The target is a CBM-cenC domain-containing protein from Paenibacillus.

Target sequence: MKPKKAGKSTTTVRRGMNRSPIQSHTLKKKKILPTQAVVRNGGFEDQDLTPWIANVSNVTGQIFITRTNPHSGNQAVRISANPGHSVSLRQTISDLSRGRRYRVTFWVRNLIRPFGGRLQISLGEQTYTIQLNSLPSSQYERVSRTFSISGNSGTVSRDLVFRVTAQDAFATILLDDVSISRLR

Starting minibinder sequence: MDQEEIEKLMDELQLLLNEYRKKKKKGELPKSKKIKKKIKAMYKIQRYIINNKATPKMLRKDIKILKKIISQ

The two are predicted to dock like this:
């Protein structure tokens, strides 16, 4: 009668595949959102501007949350530069993938048409300029701009900046519903 | 607090101050030290709005004065 010593059962199924988190399709169940760049408080619906940082003084202009004429929800931000000055509103955007393009979308109106000034939108080193007298006063216009993040791999943080500059007249806008999305 | 009304009056005053500057650059307004002083004071009132010192009454007064200056 030979002993039945058959068959080792292999219970050591190696889960060592998780040694390479980079290849882990098992993370798809995590909700699995890749970490994605996002604009926080982009609708300005919070009690204050946090995490936006306003660069403004009594001499240069005004930046405040308003309940008057939002694009959506209950609130927008009013940004005004006094003649001869600039003001800005900025937020650091994390988790931008190097080598990818991003679209920033926002809604804006010129409260003092037909008067001018300019709005500049930056993400990191790239800047777009809009002449304020091209923007409507009685309704919001949706604006999108594409930004490239240089490099090959990894992530970076970059400042998203809205800058309003006046020349010899006040420059005043409403801004609402700022968002960012990756194109590829 | 009349914040919504103050904001609307701020916007109207900014528009009128911009119109004043435009007409002044075109030479369409007489030169006057008295008017220049009044205009400078109106720019100062805009600064006080951030500090919540402006009232609708102050802003309506400035708007009325500025409309008269522009319409001459």
């Amino acid at each position: 009668m030979k002993p039945k010593k058959a068959g080792k059962s292999t219970t050591t199924v190696r889960r060592g595949m998780n040694r390479s988190p980079i290849q882990s399709h098992t993370l798809k169940k995590k909700k699995i959102l890749p970490t994605q760049a996002v604009v926080r408080n982009g609708g300005f619906e919070d009690q204050d501007l946090t995490p936006w940082i306003a660069n403004v003084s009594n001499v240069t202009g005004q930046i405040f949350i308003t309940r008057t004429n939002p694009h959506s929800g209950n609130q927008a931000v009013r940004i005004s530069a006094n003649p001869g000055h600039s003001v800005s509103l900025r937020q650091t955007i994390s988790d931008l993938s190097r080598g990818r393009r991003y679209r920033v979308t926002f809604w804006v109106r010129n409260l003092i048409r037909p008067f001018g000034g300019r709005l500049q939108i930056s993400l990191g080193e790239q800047t777009y300029t809009i002449q304020l007298n091209s923007l409507p006063s009685s309704q919001y216009e949706r604006v999108s701009r594409t930004f490239s993040i240089s490099g090959n791999s990894g992530t970076v943080s970059r400042d998203l900046v809205f800058r309003v500059t006046a020349q010899d007249a006040f420059a005043t806008i409403l801004l609402d519903d700022v968002s960012i999305s990756r194109l590829r | 607090m009349d914040q919504e009304e103050i904001e609307k009056l701020m916007d109207e005053l900014q528009l009128l101050l911009n119109e004043y500057r435009k007409k002044k650059k075109k030479g369409e307004l007489p030169k006057s030290k008295k008017i220049k002083k009044k205009i400078k004071a109106m720019y100062k009132i805009q600064r006080y709005i951030i500090n919540n010192k402006a009232t609708p009454k102050m802003l309506r007064k400035d708007i009325k004065i500025l409309k008269k200056i522009i319409s001459q």

Every structure and binding effect described here is a computed prediction, not a measurement.

The binder mutation p.Asn18Lys is predicted to be very harmful. In the starting design, Asn18 on helix 1 lies against target Phe115, Ala169 and Phe170 and hydrogen-bonds to the Phe170 backbone. With lysine, no reliable complex emerges. A long, charged side chain probably fits poorly where a short amide reaches the backbone between aromatic rings. The starting design remains the baseline.

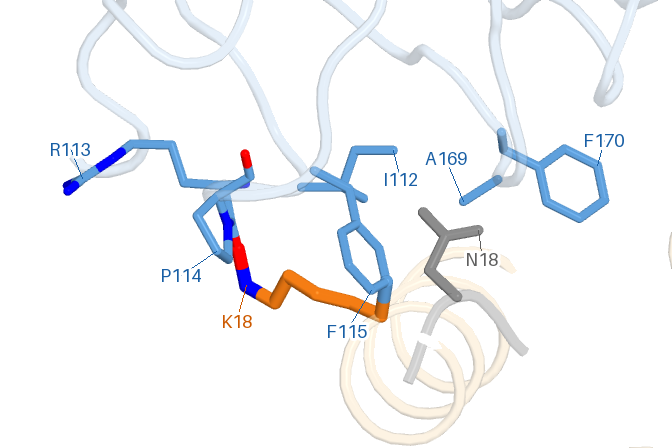
Binder p.Asn18Lys near target Phe115, Ala169 and Phe170, with the old side chain gray, the new one orange and target residues blue. Here and below, any dashes link polar atoms that lie close in one sampled model; the description keeps to bonds found in a majority of the models.

The calculation strongly disfavors p.Glu7Leu/p.Asn18Tyr/p.Ile50Tyr, and the binder's placement becomes uncertain. Binder Glu7, on helix 1, normally rests on target Phe64 and hydrogen-bonds to Thr66 and Thr68, bonds a leucine side chain cannot make. Tyrosine may crowd the Asn18 site, while Ile50, on helix 2, has only a glancing contact with target Asn58 to lose. The effects cannot be separated, and none of the mutations is kept.

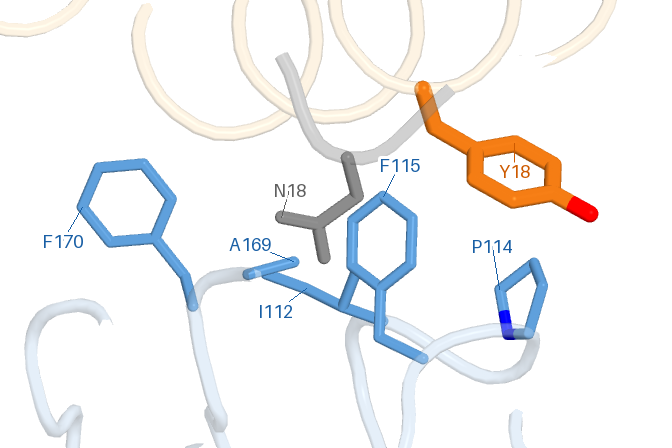
Binder p.Asn18Tyr beside target Phe115, Ala169 and Phe170.

The mutation p.Asp11Ile is predicted to strengthen binding and enters the baseline. On helix 1, Asp11 forms a salt bridge with target Arg78. Isoleucine instead fits against target Arg78, Leu111 and Thr172, and binder Glu7 gains a backbone hydrogen bond with Arg78. Covering this partly nonpolar patch seems to be worth more than the charge pair.

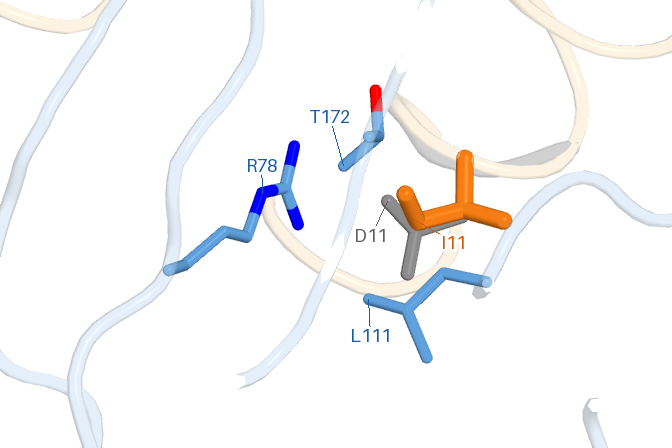
Binder p.Asp11Ile among target Arg78, Leu111 and Thr172.

On helix 2, p.Ile50Phe/p.Asn51Lys is expected to help, and both mutations carry forward. Ile50 contacts target Gln62, whereas Phe50 reaches target Phe64. Lys51, like the asparagine before it, only grazes target Asn58, although binder Tyr48 now settles against that residue. The meeting of aromatic rings is a plausible source of the gain, but neither mutation is tested alone.

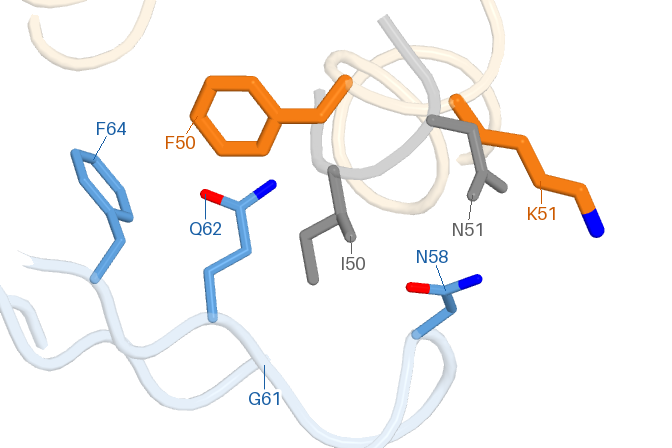
Binder p.Ile50Phe/p.Asn51Lys with target Asn58, Gln62 and Phe64.

The helix 1 mutant p.Met10His/p.Leu15Ile/p.Glu19Ile is predicted to stabilize the complex and becomes the baseline. Met10 merely brushes target Gln62 and Arg78, while His10 hydrogen-bonds to Arg78. Ile15 keeps leucine's contact with target Ile112 but gives up Phe115, a ring that Ile19 now meets more fully than glutamate does. Binder Gln14 gains contact with target Ile112, and binder Gln46 adds a hydrogen bond to target Gln62, while binder Arg21 loses its packing against target Asp168. Both polar and nonpolar changes may contribute.

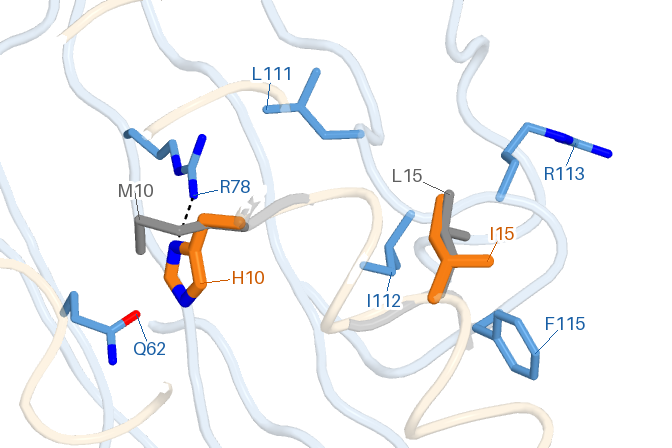
Binder p.Met10His/p.Leu15Ile with target Gln62, Arg78, Ile112 and Phe115.

The mutation p.Ile19Ala is expected to hurt, so isoleucine stays. Alanine scarcely reaches target Phe115, and the newly gained contacts of binder Gln14 with target Ile112 and of binder Gln46 with target Gln62 disappear. The cost may reflect this wider loosening around a very small side chain, and need not come from the Phe115 contact itself.

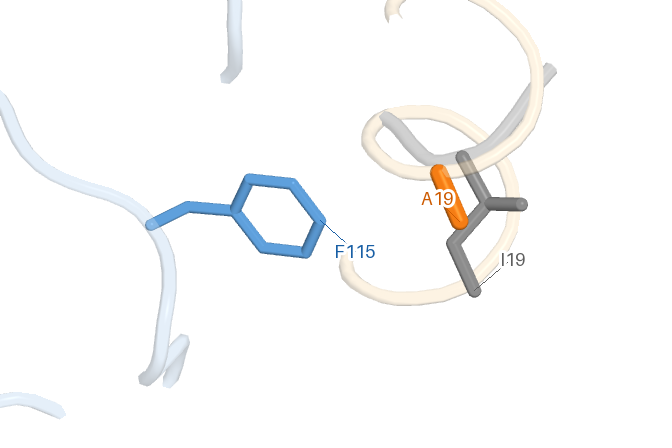
Binder p.Ile19Ala next to target Phe115.

Binding is predicted to weaken greatly with p.Tyr43Arg/p.Phe50Val, which is set aside. Tyr43 on helix 2 leans on target Phe170, but arginine finds no lasting partner. Val50 touches target Gln62 in place of Phe64. Binder Gln46 also loses a hydrogen bond to Gln62, and binder Tyr48 parts from target Asn58. Removing both rings probably deprives helix 2 of broad packing surfaces, though each mutation's share is unknown.

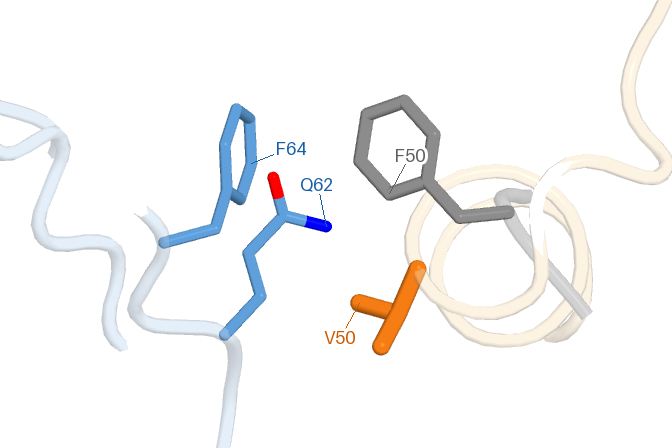
Binder p.Phe50Val with target Gln62 and Phe64.

The mutant p.Ile11Leu/p.Met42Ile/p.Gln46Glu/p.Ala54Val is favored by the calculation and is adopted whole. Leu11 retains target Leu111 and Thr172 but releases Arg78. Glu46, on helix 2, still hydrogen-bonds to target Gln62 and touches Phe170, though the backbone hydrogen bond is gone. Binder positions 42, on helix 2, and 54, in a loop, make no persistent target contact before or after. Elsewhere, binder Gln14 trades its contact with target Ile112 for a hydrogen bond to Gln62, and binder Phe50 and Lys51 close onto target Gln62 and Asn58, respectively. The benefit may lie in this resettling, which cannot be assigned to one mutation.

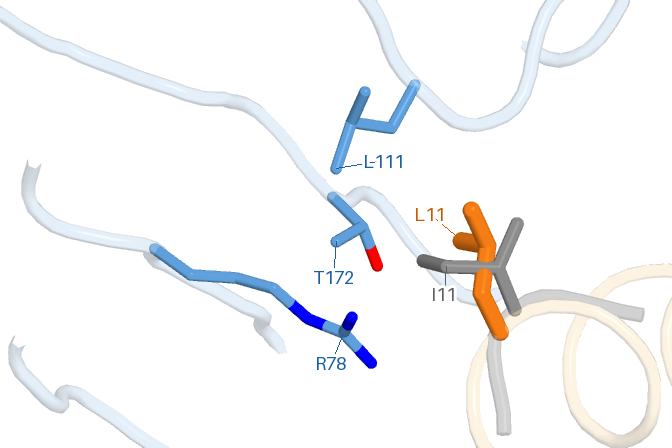
Binder p.Ile11Leu among target Arg78, Leu111 and Thr172.

The combination p.Glu7Lys/p.Leu11Ile/p.Asn18Asp is predicted to destabilize the complex severely. It yields no dependable binding mode, and the baseline stands. Lys7 reverses the charge of a side chain that bonds to target Thr66 and Thr68. Asp18 keeps asparagine's shape but loses its hydrogen-bond donor and brings charge between target Phe115 and Phe170. These are likelier causes than Ile11, which an earlier baseline accommodates against target Leu111 and Thr172.

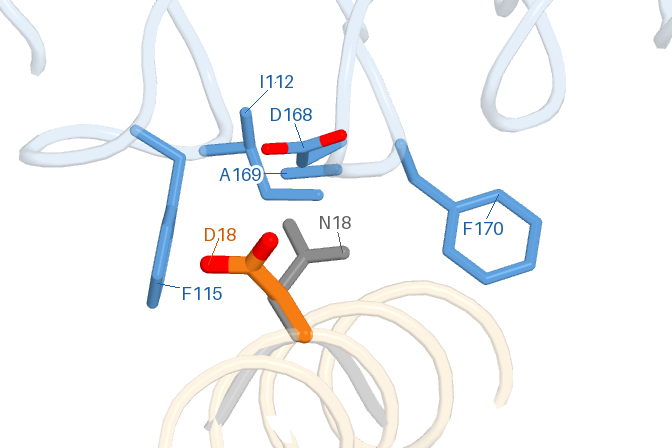
Binder p.Asn18Asp, laid onto the baseline's pose, near target Phe115, Asp168, Ala169 and Phe170.

The mutant p.Ile15Met/p.Ile19Val/p.Tyr43Trp/p.Arg47Met is predicted to be harmful and is dropped. Met15 touches target Phe115 as well as Ile112, and Val19 stays against Phe115. On helix 2, Trp43 keeps target Phe170 and adds Pro83, while position 47 moves from target Asn58 to Val59. These contacts do not explain the loss, but they show that touching more residues need not improve a design.

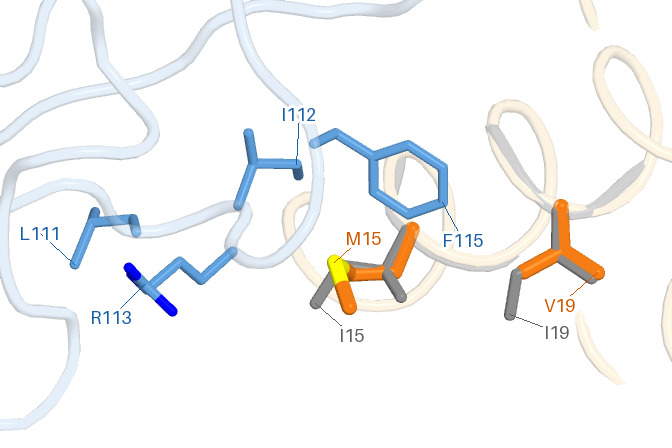
Binder p.Ile15Met/p.Ile19Val near target Ile112 and Phe115.

Alone, p.Ile15Met is predicted to be harmless, with no gain to displace the baseline. Methionine again spans target Ile112 and Phe115, where isoleucine meets only Ile112. The preceding loss therefore probably involves the mutations at binder positions 19, 43 or 47.

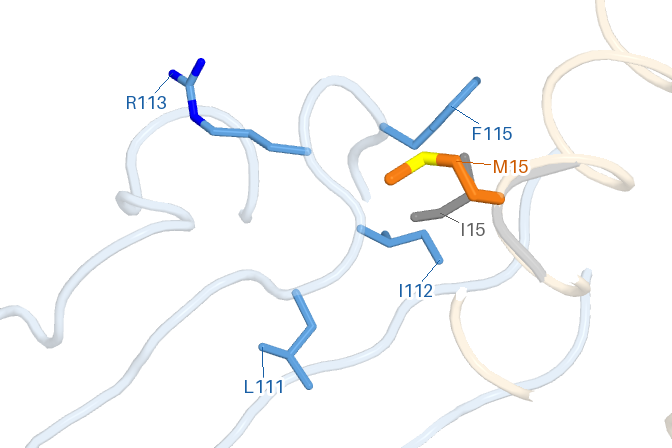
Binder p.Ile15Met near target Leu111, Ile112 and Phe115.

The mutation p.Ile19Lys is expected neither to help nor to hurt, and Ile19 is retained. Lysine, like alanine, has little contact with target Phe115, so close packing there appears dispensable. Its longer chain may preserve something that alanine cannot, but the contacts do not establish what.

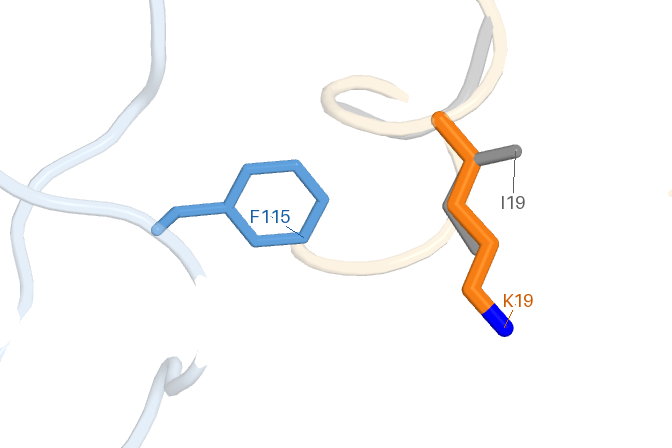
Binder p.Ile19Lys next to target Phe115.

The mutant p.His10Tyr/p.Asn18Phe/p.Phe50Leu is heavily disfavored by the calculation and is not kept. No trustworthy arrangement of the two proteins remains. The mutations put at risk the His10 hydrogen bond to target Arg78, the Asn18 bond to the target's Phe170 backbone, and the fit of Phe50 against target Gln62 and Phe64. Losing Asn18 is a likely cause, since every mutant that replaces it fares similarly, though only lysine is tested alone.

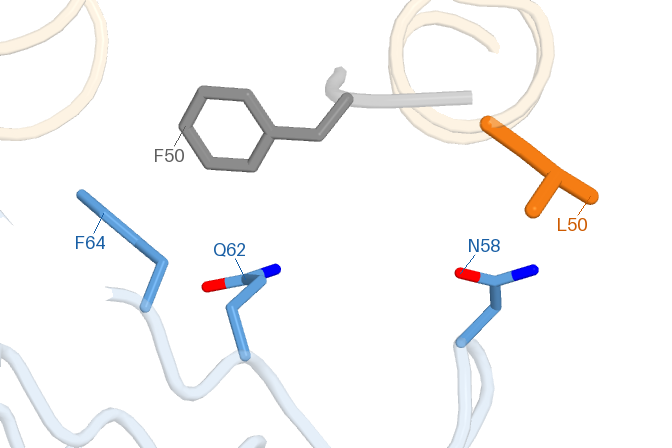
Binder p.Phe50Leu, laid onto the baseline's pose, with target Asn58, Gln62 and Phe64.

Predicted binding is essentially unchanged by p.Ile15His, so the baseline keeps isoleucine. Histidine preserves the contact with target Ile112 and adds Phe115, much as methionine does. This position seems to accept quite different side chains, with little reward for reaching the ring.

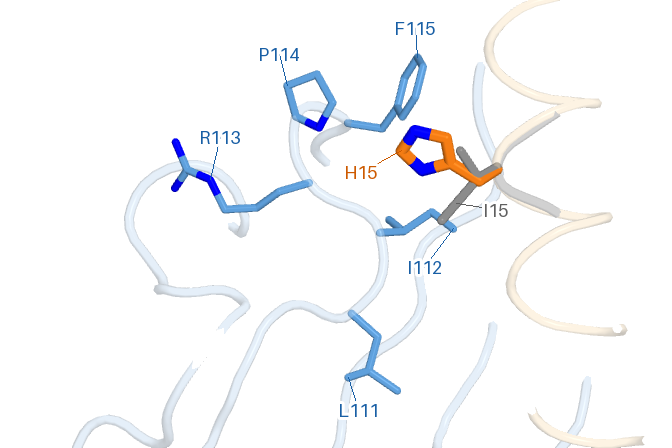
Binder p.Ile15His near target Ile112 and Phe115.

On helix 1, p.Leu17Met is predicted to be harmless but no improvement, and it is not adopted. Either side chain rests on target Phe170, suggesting that a similar nonpolar group suffices. Binder Leu11, Gln14 and Lys51 lose their respective contacts with target Thr172, Gln62 and Asn58 at no evident cost, so those contacts may be dispensable too.

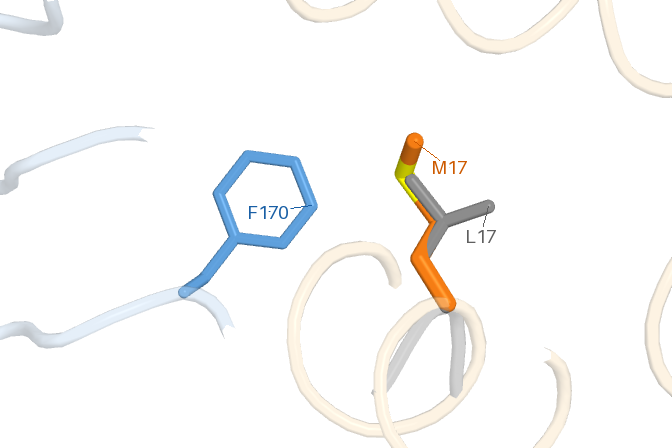
Binder p.Leu17Met against target Phe170.

The best design, strongly favored over the start by the calculation, carries p.Met10His/p.Asp11Leu/p.Leu15Ile/p.Glu19Ile/p.Met42Ile/p.Gln46Glu/p.Ile50Phe/p.Asn51Lys/p.Ala54Val, and its interface is modelled with confidence.

Final sequence: MDQEEIEKLHLELQILLNIYRKKKKKGELPKSKKIKKKIKAIYKIERYIFKNKVTPKMLRKDIKILKKIISQ

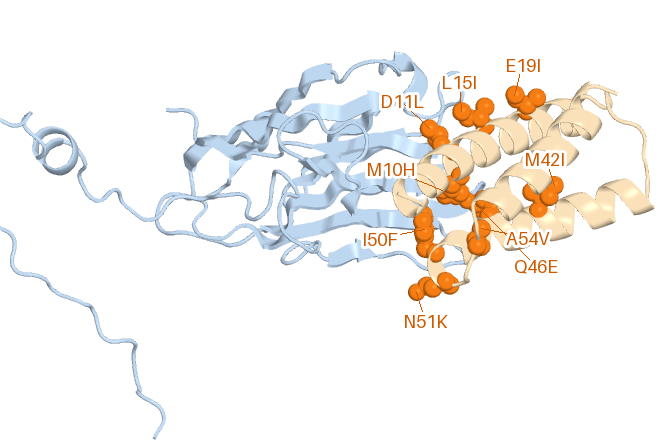
The whole final complex, with the target pale blue, the binder pale orange and side chains that differ from the start as orange spheres.

The predictions favor a binder that surrounds target Phe170, here with Gln14, Leu17, Asn18, Tyr43 and Glu46. The clearest preference is for a small, neutral amide at binder position 18, bonded to the target backbone. Position 11 is better served by a branched nonpolar side chain against target Leu111 and Thr172 than by aspartate. Aromatic residues at binder positions 43 and 50, facing target Phe170 and Phe64, also appear favored, as do hydrogen bonds from binder Glu7 to target Thr66 and Thr68 and from binder His10 to target Arg78, although this evidence comes from combined mutations. Binder Gln14 bonds to target Gln62, Ser80 and Thr172, and binder Arg21 and Lys25 engage target Asp168, but these positions are never varied.

There is latitude at binder position 15 for isoleucine, methionine or histidine, at 17 for leucine or methionine, and at 19 for isoleucine or lysine. The predictions argue against charge or bulk at position 18, alanine at 19, and removing the rings at 43 and 50 together.